Researcher: A tyrosine in a target loop, the second of an adjacent pair, meets several binder side chains at once. The target is a Bacteroidota protein-tyrosine-phosphatase, and the binder is an 84-residue minibinder.

Target: MKKILFVCLGNICRSPLAEGIMLHYIQKNNLPLIVDSAAIAPYHIGEHPDKRTIKNALSHNIDIRHLIARQFQIRDFHEFDKIYVMDNSHYEHLKKLSPHQSLFEQKVDYLMNVLYPGQNIEIPDPYYGTEKDFEQVFQMIHSACTKLIELYDKEKIISLKK

Starting binder: MRKRLTEEDREEIKRLARQLRTRLRHAKLFFDFLKAYFGLDEDDPRMRRLIKRFHEDEDFREKVVRLMREDPEALQAFIERYVQ

Structure prediction before any mutation:
Amino acid sequence: MKKILFVCLGNICRSPLAEGIMLHYIQKNNLPLIVDSAAIAPYHIGEHPDKRTIKNALSHNIDIRHLIARQFQIRDFHEFDKIYVMDNSHYEHLKKLSPHQSLFEQKVDYLMNVLYPGQNIEIPDPYYGTEKDFEQVFQMIHSACTKLIELYDKEKIISLKK
Amino acid sequence: MRKRLTEEDREEIKRLARQLRTRLRHAKLFFDFLKAYFGLDEDDPRMRRLIKRFHEDEDFREKVVRLMREDPEALQAFIERYVQ
């Protein structure tokens, strides 16, 4: 069973949204996937997602109110098969934390590279934005998550029902 | 069948993503400026109004960005009438 981790700065706006979107499709399609999310900074550990992210996700029938921010741990490099980051600062932070360069290269990639391989497109922090920016970030993450599921189906890691 | 993206489509997506990231990064800098120079917090209606205008008014945004880089005292003077 594949284990996927989503990582951002505070684990309140971007990574819990990615987790919630994936959980929605896992439950809807009974997919053999495990997902989680984590923060690289301690600022919001123990908190639920940002209220604006919660509101935006609920408008798409995705409920993340129960998720709680947690610290990324070095053991996460071993526990997860794939680790997706949102921007370059997250990527570089994990690169410094990794115990082995080869483990990092095997497991860590930008979430948007699922859609646009090798482009390293960043998902921006909507914290200082408007509701439209939260929706744009939702659409970026949702598109990447649905593409990831499609790729796993193609690779026979999962099987989507007809 | 899935529509195949052209190289031009990928470059446009990259450009739009960079523009979004840049605007949001500048919004954080402006937020920090308003907090530091005017004492506004997240819940102040003036903060919300100024951040909204920053996102919605390109001319206002460009002037704010330029003054933040070049002349913060001039930015403070420019913003002062909006916080009255």

Modeller: That tyrosine is the target's Y128. Every structure and binding effect we discuss is computed, not measured.

Researcher: Take K14R+A27P+K28M, in the binder's first helix. K14 hydrogen-bonds to target Q119 and touches I121, while A27 grazes target Y128 and K28 rests against it.

Modeller: Predicted affinity falls sharply, and the mutant has no reliable placement. Proline probably disrupts the helix, though the three edits cannot be separated.

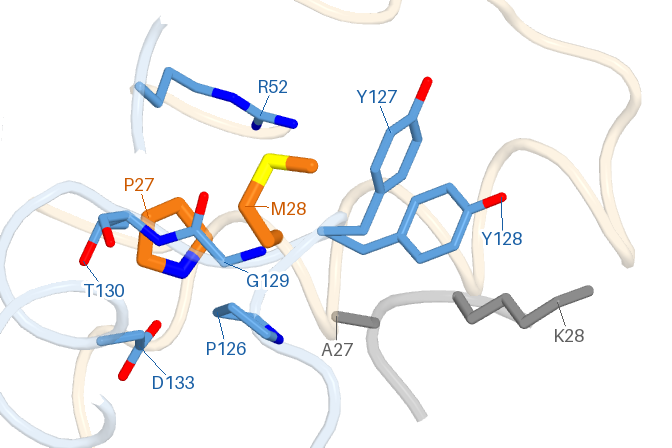
K28M and A27P are overlaid on the earlier pose near target Y127, Y128 and D133, with old side chains gray, new ones orange and target residues blue. Only one of the repeated predictions is pictured each time, with dashes for its possible hydrogen bonds; the text follows the consensus of the predictions, so the two can differ.

Researcher: What about R23K+A27S+E42N? Binder R23 forms a salt bridge with target D133, A27 skims Y128, and E42, in a binder loop, touches and hydrogen-bonds to Y127.

Modeller: The predicted loss is large, with no dependable pose. Lysine keeps the charge but may not reproduce arginine's reach toward D133; the other edits could also contribute.

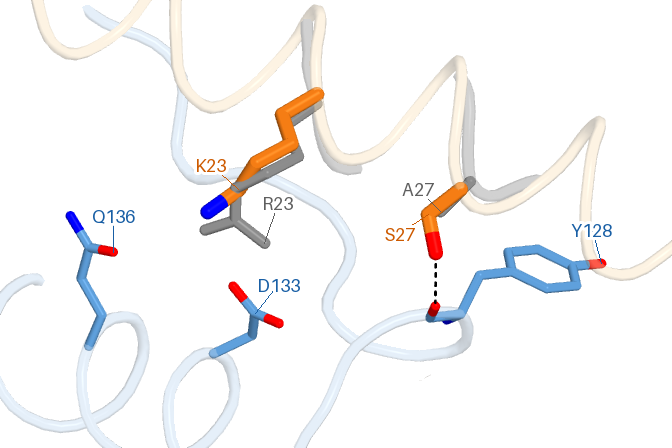
A27S and R23K are shown with target Y128, D133 and Q136.

Researcher: And D9E? Binder D9, in the first helix, has no lasting target contact.

Modeller: Predicted affinity is essentially unchanged. The longer acid finds no steady partner either, so the starting design remains the running best.

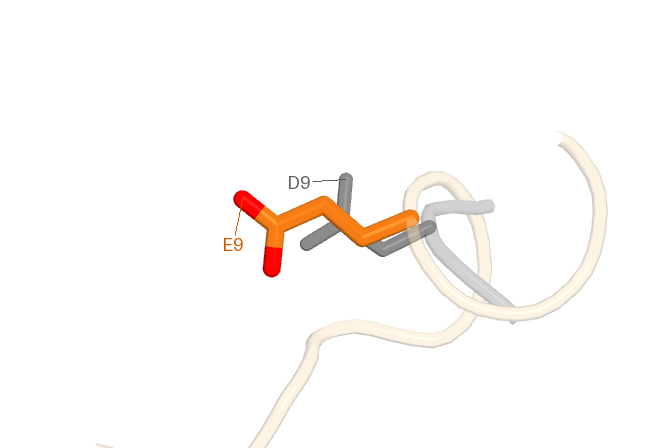
D9E is shown with no target residue close enough to draw.

Researcher: Consider R23K+L24G+H55R. Binder R23 pairs with target D133, and L24 lies against P124 and D133. H55, in the second helix, hydrogen-bonds to the target's Y128 backbone and touches G129 and T130.

Modeller: The predicted effect is strongly negative, and the binding geometry is uncertain. Glycine removes a hydrophobic side chain and tends to loosen helices, but any of the three edits could be responsible.

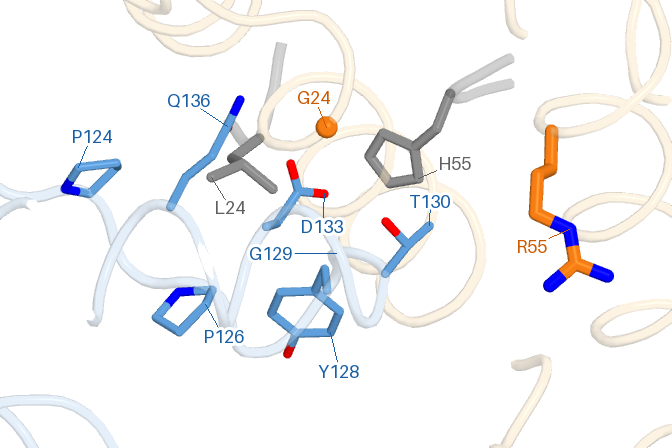
H55R and L24G are overlaid on the earlier pose near target P124, Y128, G129 and T130.

Researcher: How does L20T+R23H+K28M fare? Binder L20 sits against target P124 and Q136, R23 pairs with D133, and K28 leans on Y128.

Modeller: Predicted affinity falls steeply, without a trustworthy pose. Threonine offers less nonpolar surface, and histidine is short and mostly uncharged for a salt bridge. Every mutant lacking R23 so far loses heavily, but none changes it alone.

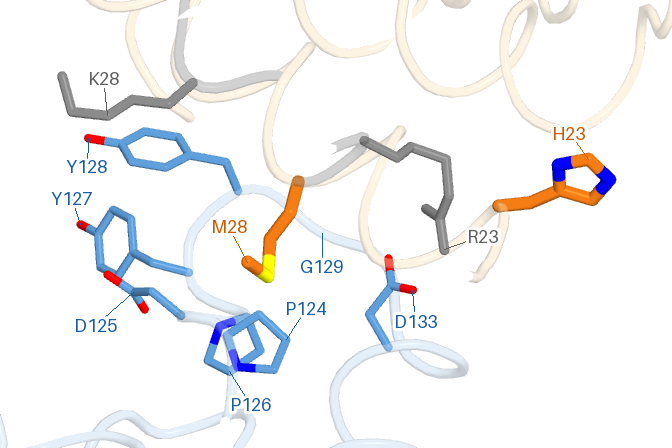
K28M and R23H are overlaid on the earlier pose near target Y128 and D133.

Researcher: What does E42D do? The binder's glutamate both touches and hydrogen-bonds to target Y127.

Modeller: The predicted effect is neutral. Aspartate keeps the hydrogen bond and gives up the packing, which apparently contributes little.

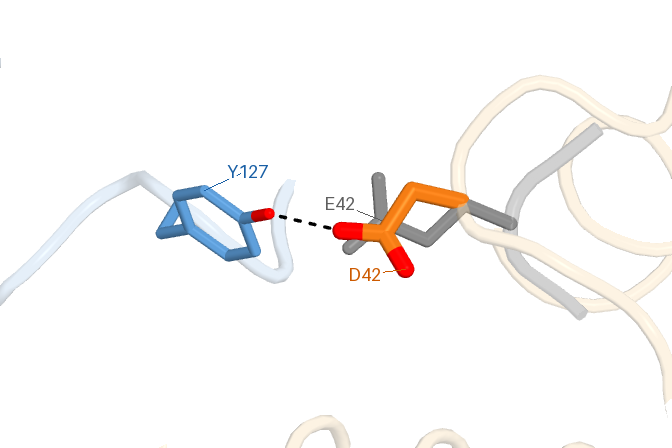
E42D is shown beside target Y127.

Researcher: Then L24F, where the binder's leucine meets target P124 and D133?

Modeller: It brings a predicted loss. Phenylalanine keeps both partners and adds D125, while binder F31, I51 and K52 gain target Y127, G129 and T130, respectively. However, binder K14 loses its Q119 hydrogen bond and its I121 contact. The larger ring may tilt the binder, favoring one end of the interface at the other's expense.

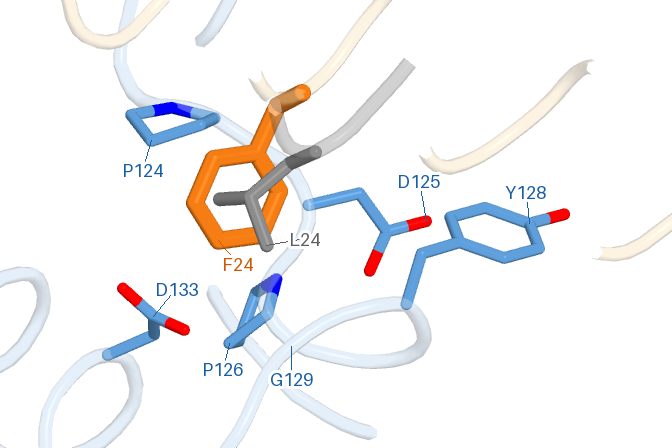
L24F is shown with target P124, D125 and D133.

Researcher: And E42K, reversing the charge of the binder residue that hydrogen-bonds to target Y127?

Modeller: Predicted affinity holds level. Lysine only brushes Y127, so even the hydrogen bond looks dispensable. That makes E42N an unlikely cause of the earlier loss.

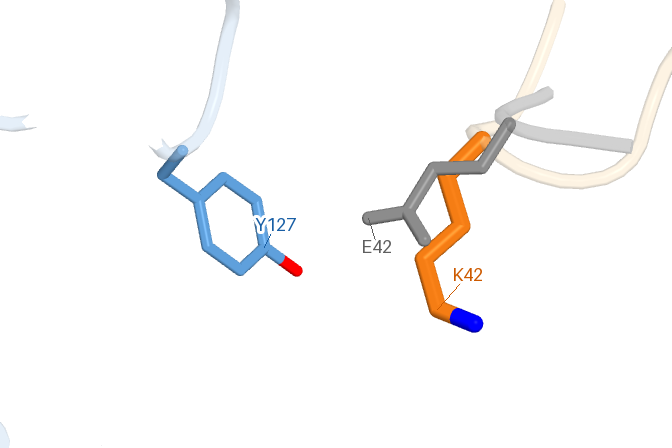
E42K is shown beside target Y127.

Researcher: What about A27I alone? The binder's alanine makes only glancing contact with target Y128.

Modeller: The predicted loss is large, and no convincing pose emerges. Branched isoleucine may crowd the target loop. The proline and serine mutants also lost, alongside other edits, so this position may need something small, nonpolar and helix-friendly. The starting design is still the running best.

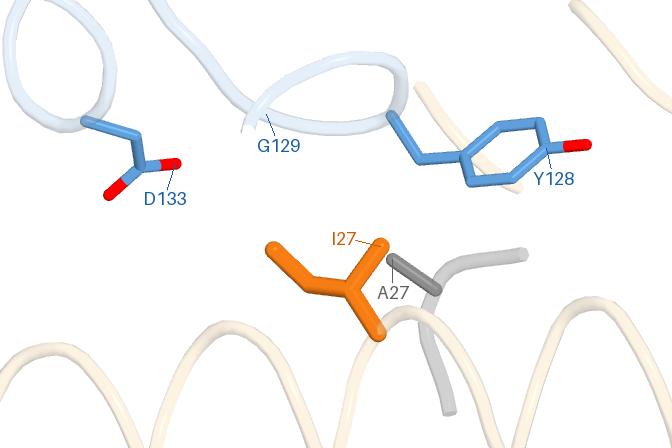
A27I is shown with target Y128, G129 and D133.

Researcher: Take R10G+L20M+F31H, all in the first helix. Binder R10 has no stable partner, L20 touches target P124 and Q136, and F31 lies against Y128.

Modeller: Predicted affinity rises, and this becomes the running best. G10 lightly meets target Y116, Q119 and I121, M20 adds D133 to leucine's partners, and H31 keeps Y128. Binder I13 gains target I121, K14 trades its former Q119 contacts for a hydrogen bond to that residue's backbone, and L24 loses P124. Glycine may allow a closer approach and flexible methionine a better fit, but no single edit can take the credit.

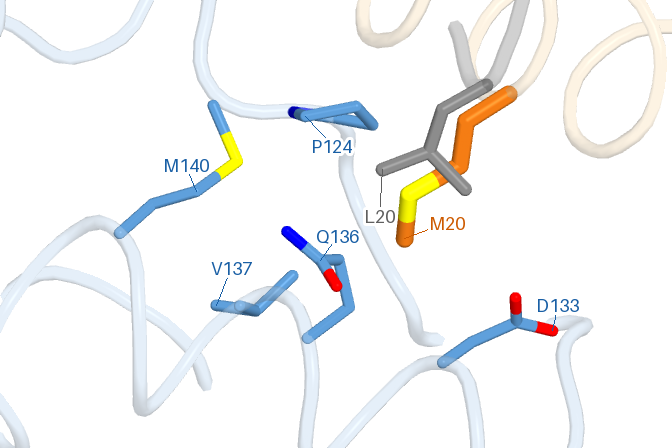
L20M is shown with target P124, D133, Q136 and M140.

Researcher: On that background, what about I13Y? Binder I13 nestles against target Y116 and I121.

Modeller: The predicted effect is negative. Tyrosine keeps both and reaches target M112 and M140, and the binder's T6 backbone gains a hydrogen bond to Y116. Those contacts do not explain the loss; perhaps a bulky ring with a hydroxyl suits this greasy patch less well.

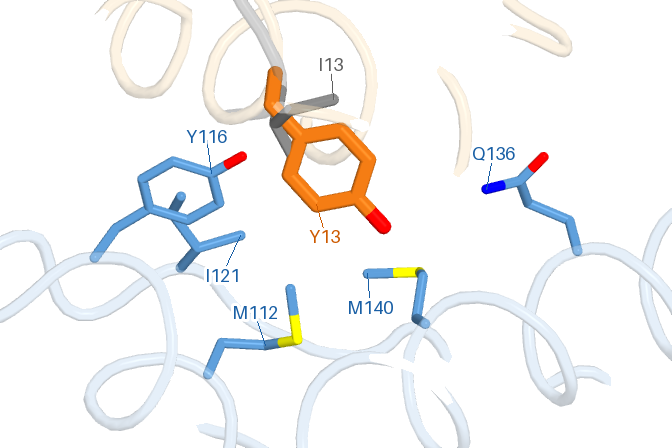
I13Y is shown with target M112, Y116, I121 and M140.

Researcher: And K28R, where the binder's lysine lies along target Y128?

Modeller: There is no appreciable predicted change. Arginine keeps the contact, plausibly because either long, positive side chain suits an aromatic ring. Lysine stays.

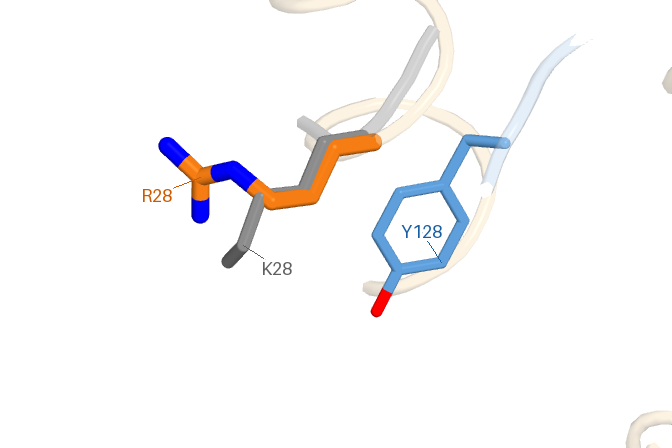
K28R is shown beside target Y128.

Researcher: How about D9N? In the running best, binder D9 just grazes target Y116.

Modeller: Predicted affinity stays about the same. Asparagine makes the same faint contact, so charge seems unimportant here, and the edit is not kept.

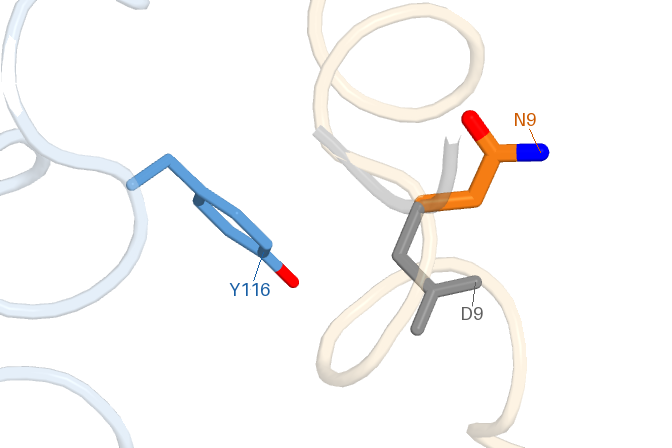
D9N is shown near target Y116.

Researcher: Consider T6Y+G10Y+H55S. Binder T6, in the opening loop, brushes target Y116, and G10 skims Y116, Q119 and I121. H55 hydrogen-bonds to the Y128 backbone and touches G129 and T130.

Modeller: Predicted affinity falls. Y6 meets target P117, and Y10 contacts Y116 and Q119, hydrogen-bonding to the latter. But S55 retains only a trace of contact with T130, and binder K14 loses its bond to the Q119 backbone. Those losses may outweigh the additions, though the edits are not isolated.

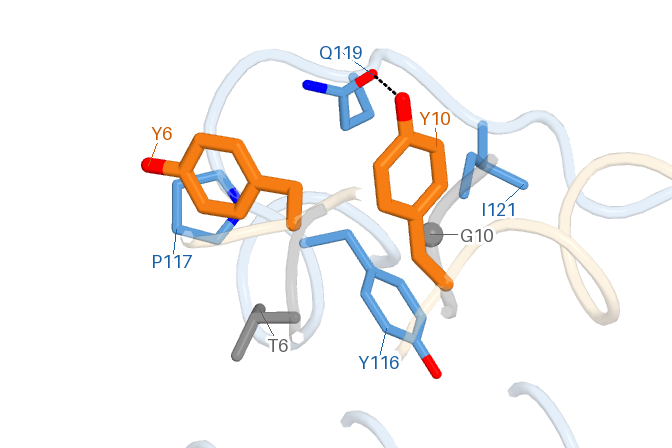
G10Y and T6Y are shown with target Y116, P117 and Q119.

Researcher: What about R4Y? Binder R4, in the opening loop, has no consistent target contact.

Modeller: It gives a predicted gain and becomes the running best. Y4 hydrogen-bonds to target H60 and settles against H60, F138, Q139 and H142. Binder M1 gains target Y25, T146 and I149, while I13 loses I121. The ring probably anchors a loose tail, its hydroxyl suiting the partly polar surroundings.

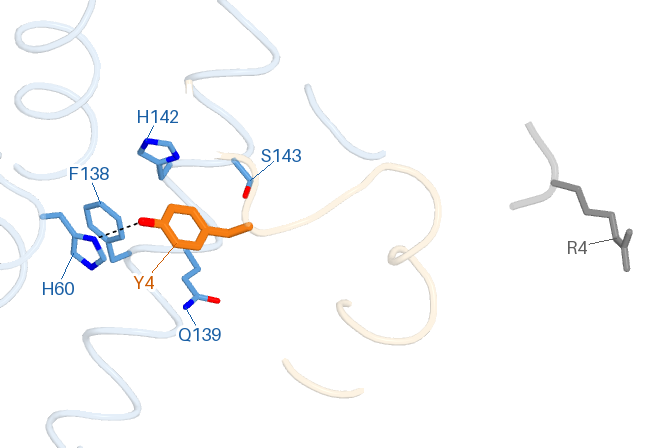
R4Y is shown with target H60, F138, Q139 and H142, with the old binder overlaid on the new pose.

Researcher: Does K28R matter on this background? Binder K28 still rests on target Y128.

Modeller: The predicted effect is again neutral. Arginine preserves that contact and adds none, so lysine remains.

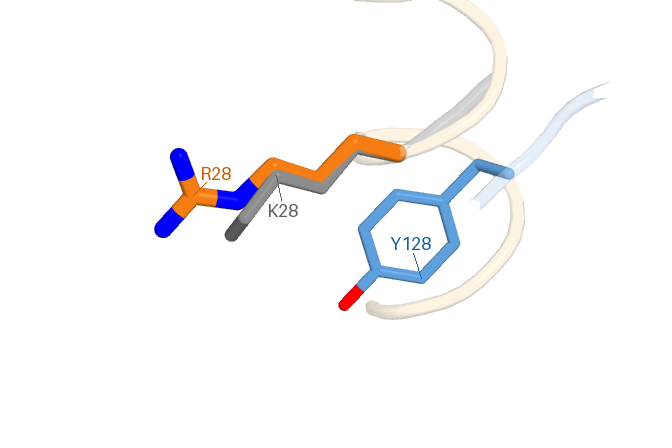
K28R is shown next to target Y128.

Researcher: Which design comes out best overall?

Modeller: The one carrying R4Y+R10G+L20M+F31H. Its predicted affinity is far above the starting design's, and its modelled interface is confident.

Final binder: MRKYLTEEDGEEIKRLARQMRTRLRHAKLFHDFLKAYFGLDEDDPRMRRLIKRFHEDEDFREKVVRLMREDPEALQAFIERYVQ

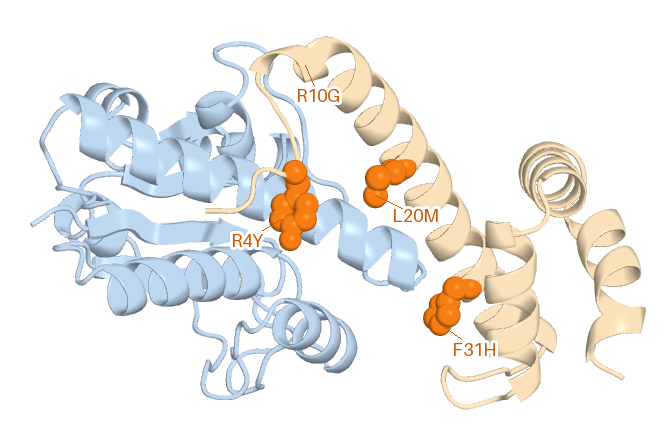
The whole final complex shows the target in pale blue, the binder in pale orange and the side chains that differ from the start as orange spheres.

Researcher: So what does this target want from a binder?

Modeller: The predictions favor an anchored tail followed by a closely fitting helix. In the tail, the clearest evidence supports tyrosine at binder position 4, against target H60, F138, Q139 and H142. Around it, nonpolar M1 covers target Y25 and I149, L5 meets M140, and K3 and E7 form salt bridges with E150 and K147.

Along the helix, they favor moderately sized hydrophobic residues, with I13 against target Y116 and M20 against P124 and Q136, while binder R21 and R23 pair with target E122 and D133. At target Y128, the favored arrangement has lysine or arginine at binder position 28, a ring at 31, and H55 bonding to the target backbone. G10, M20 and H31 are supported only as a group, and R23 and H55 were replaced only alongside other edits.

Binder positions 9 and 42 tolerate the substitutions tried. The predictions argue against replacing A27 or putting aromatic bulk at 13 or 24, where predicted affinity falls even as the side chain touches more of the target.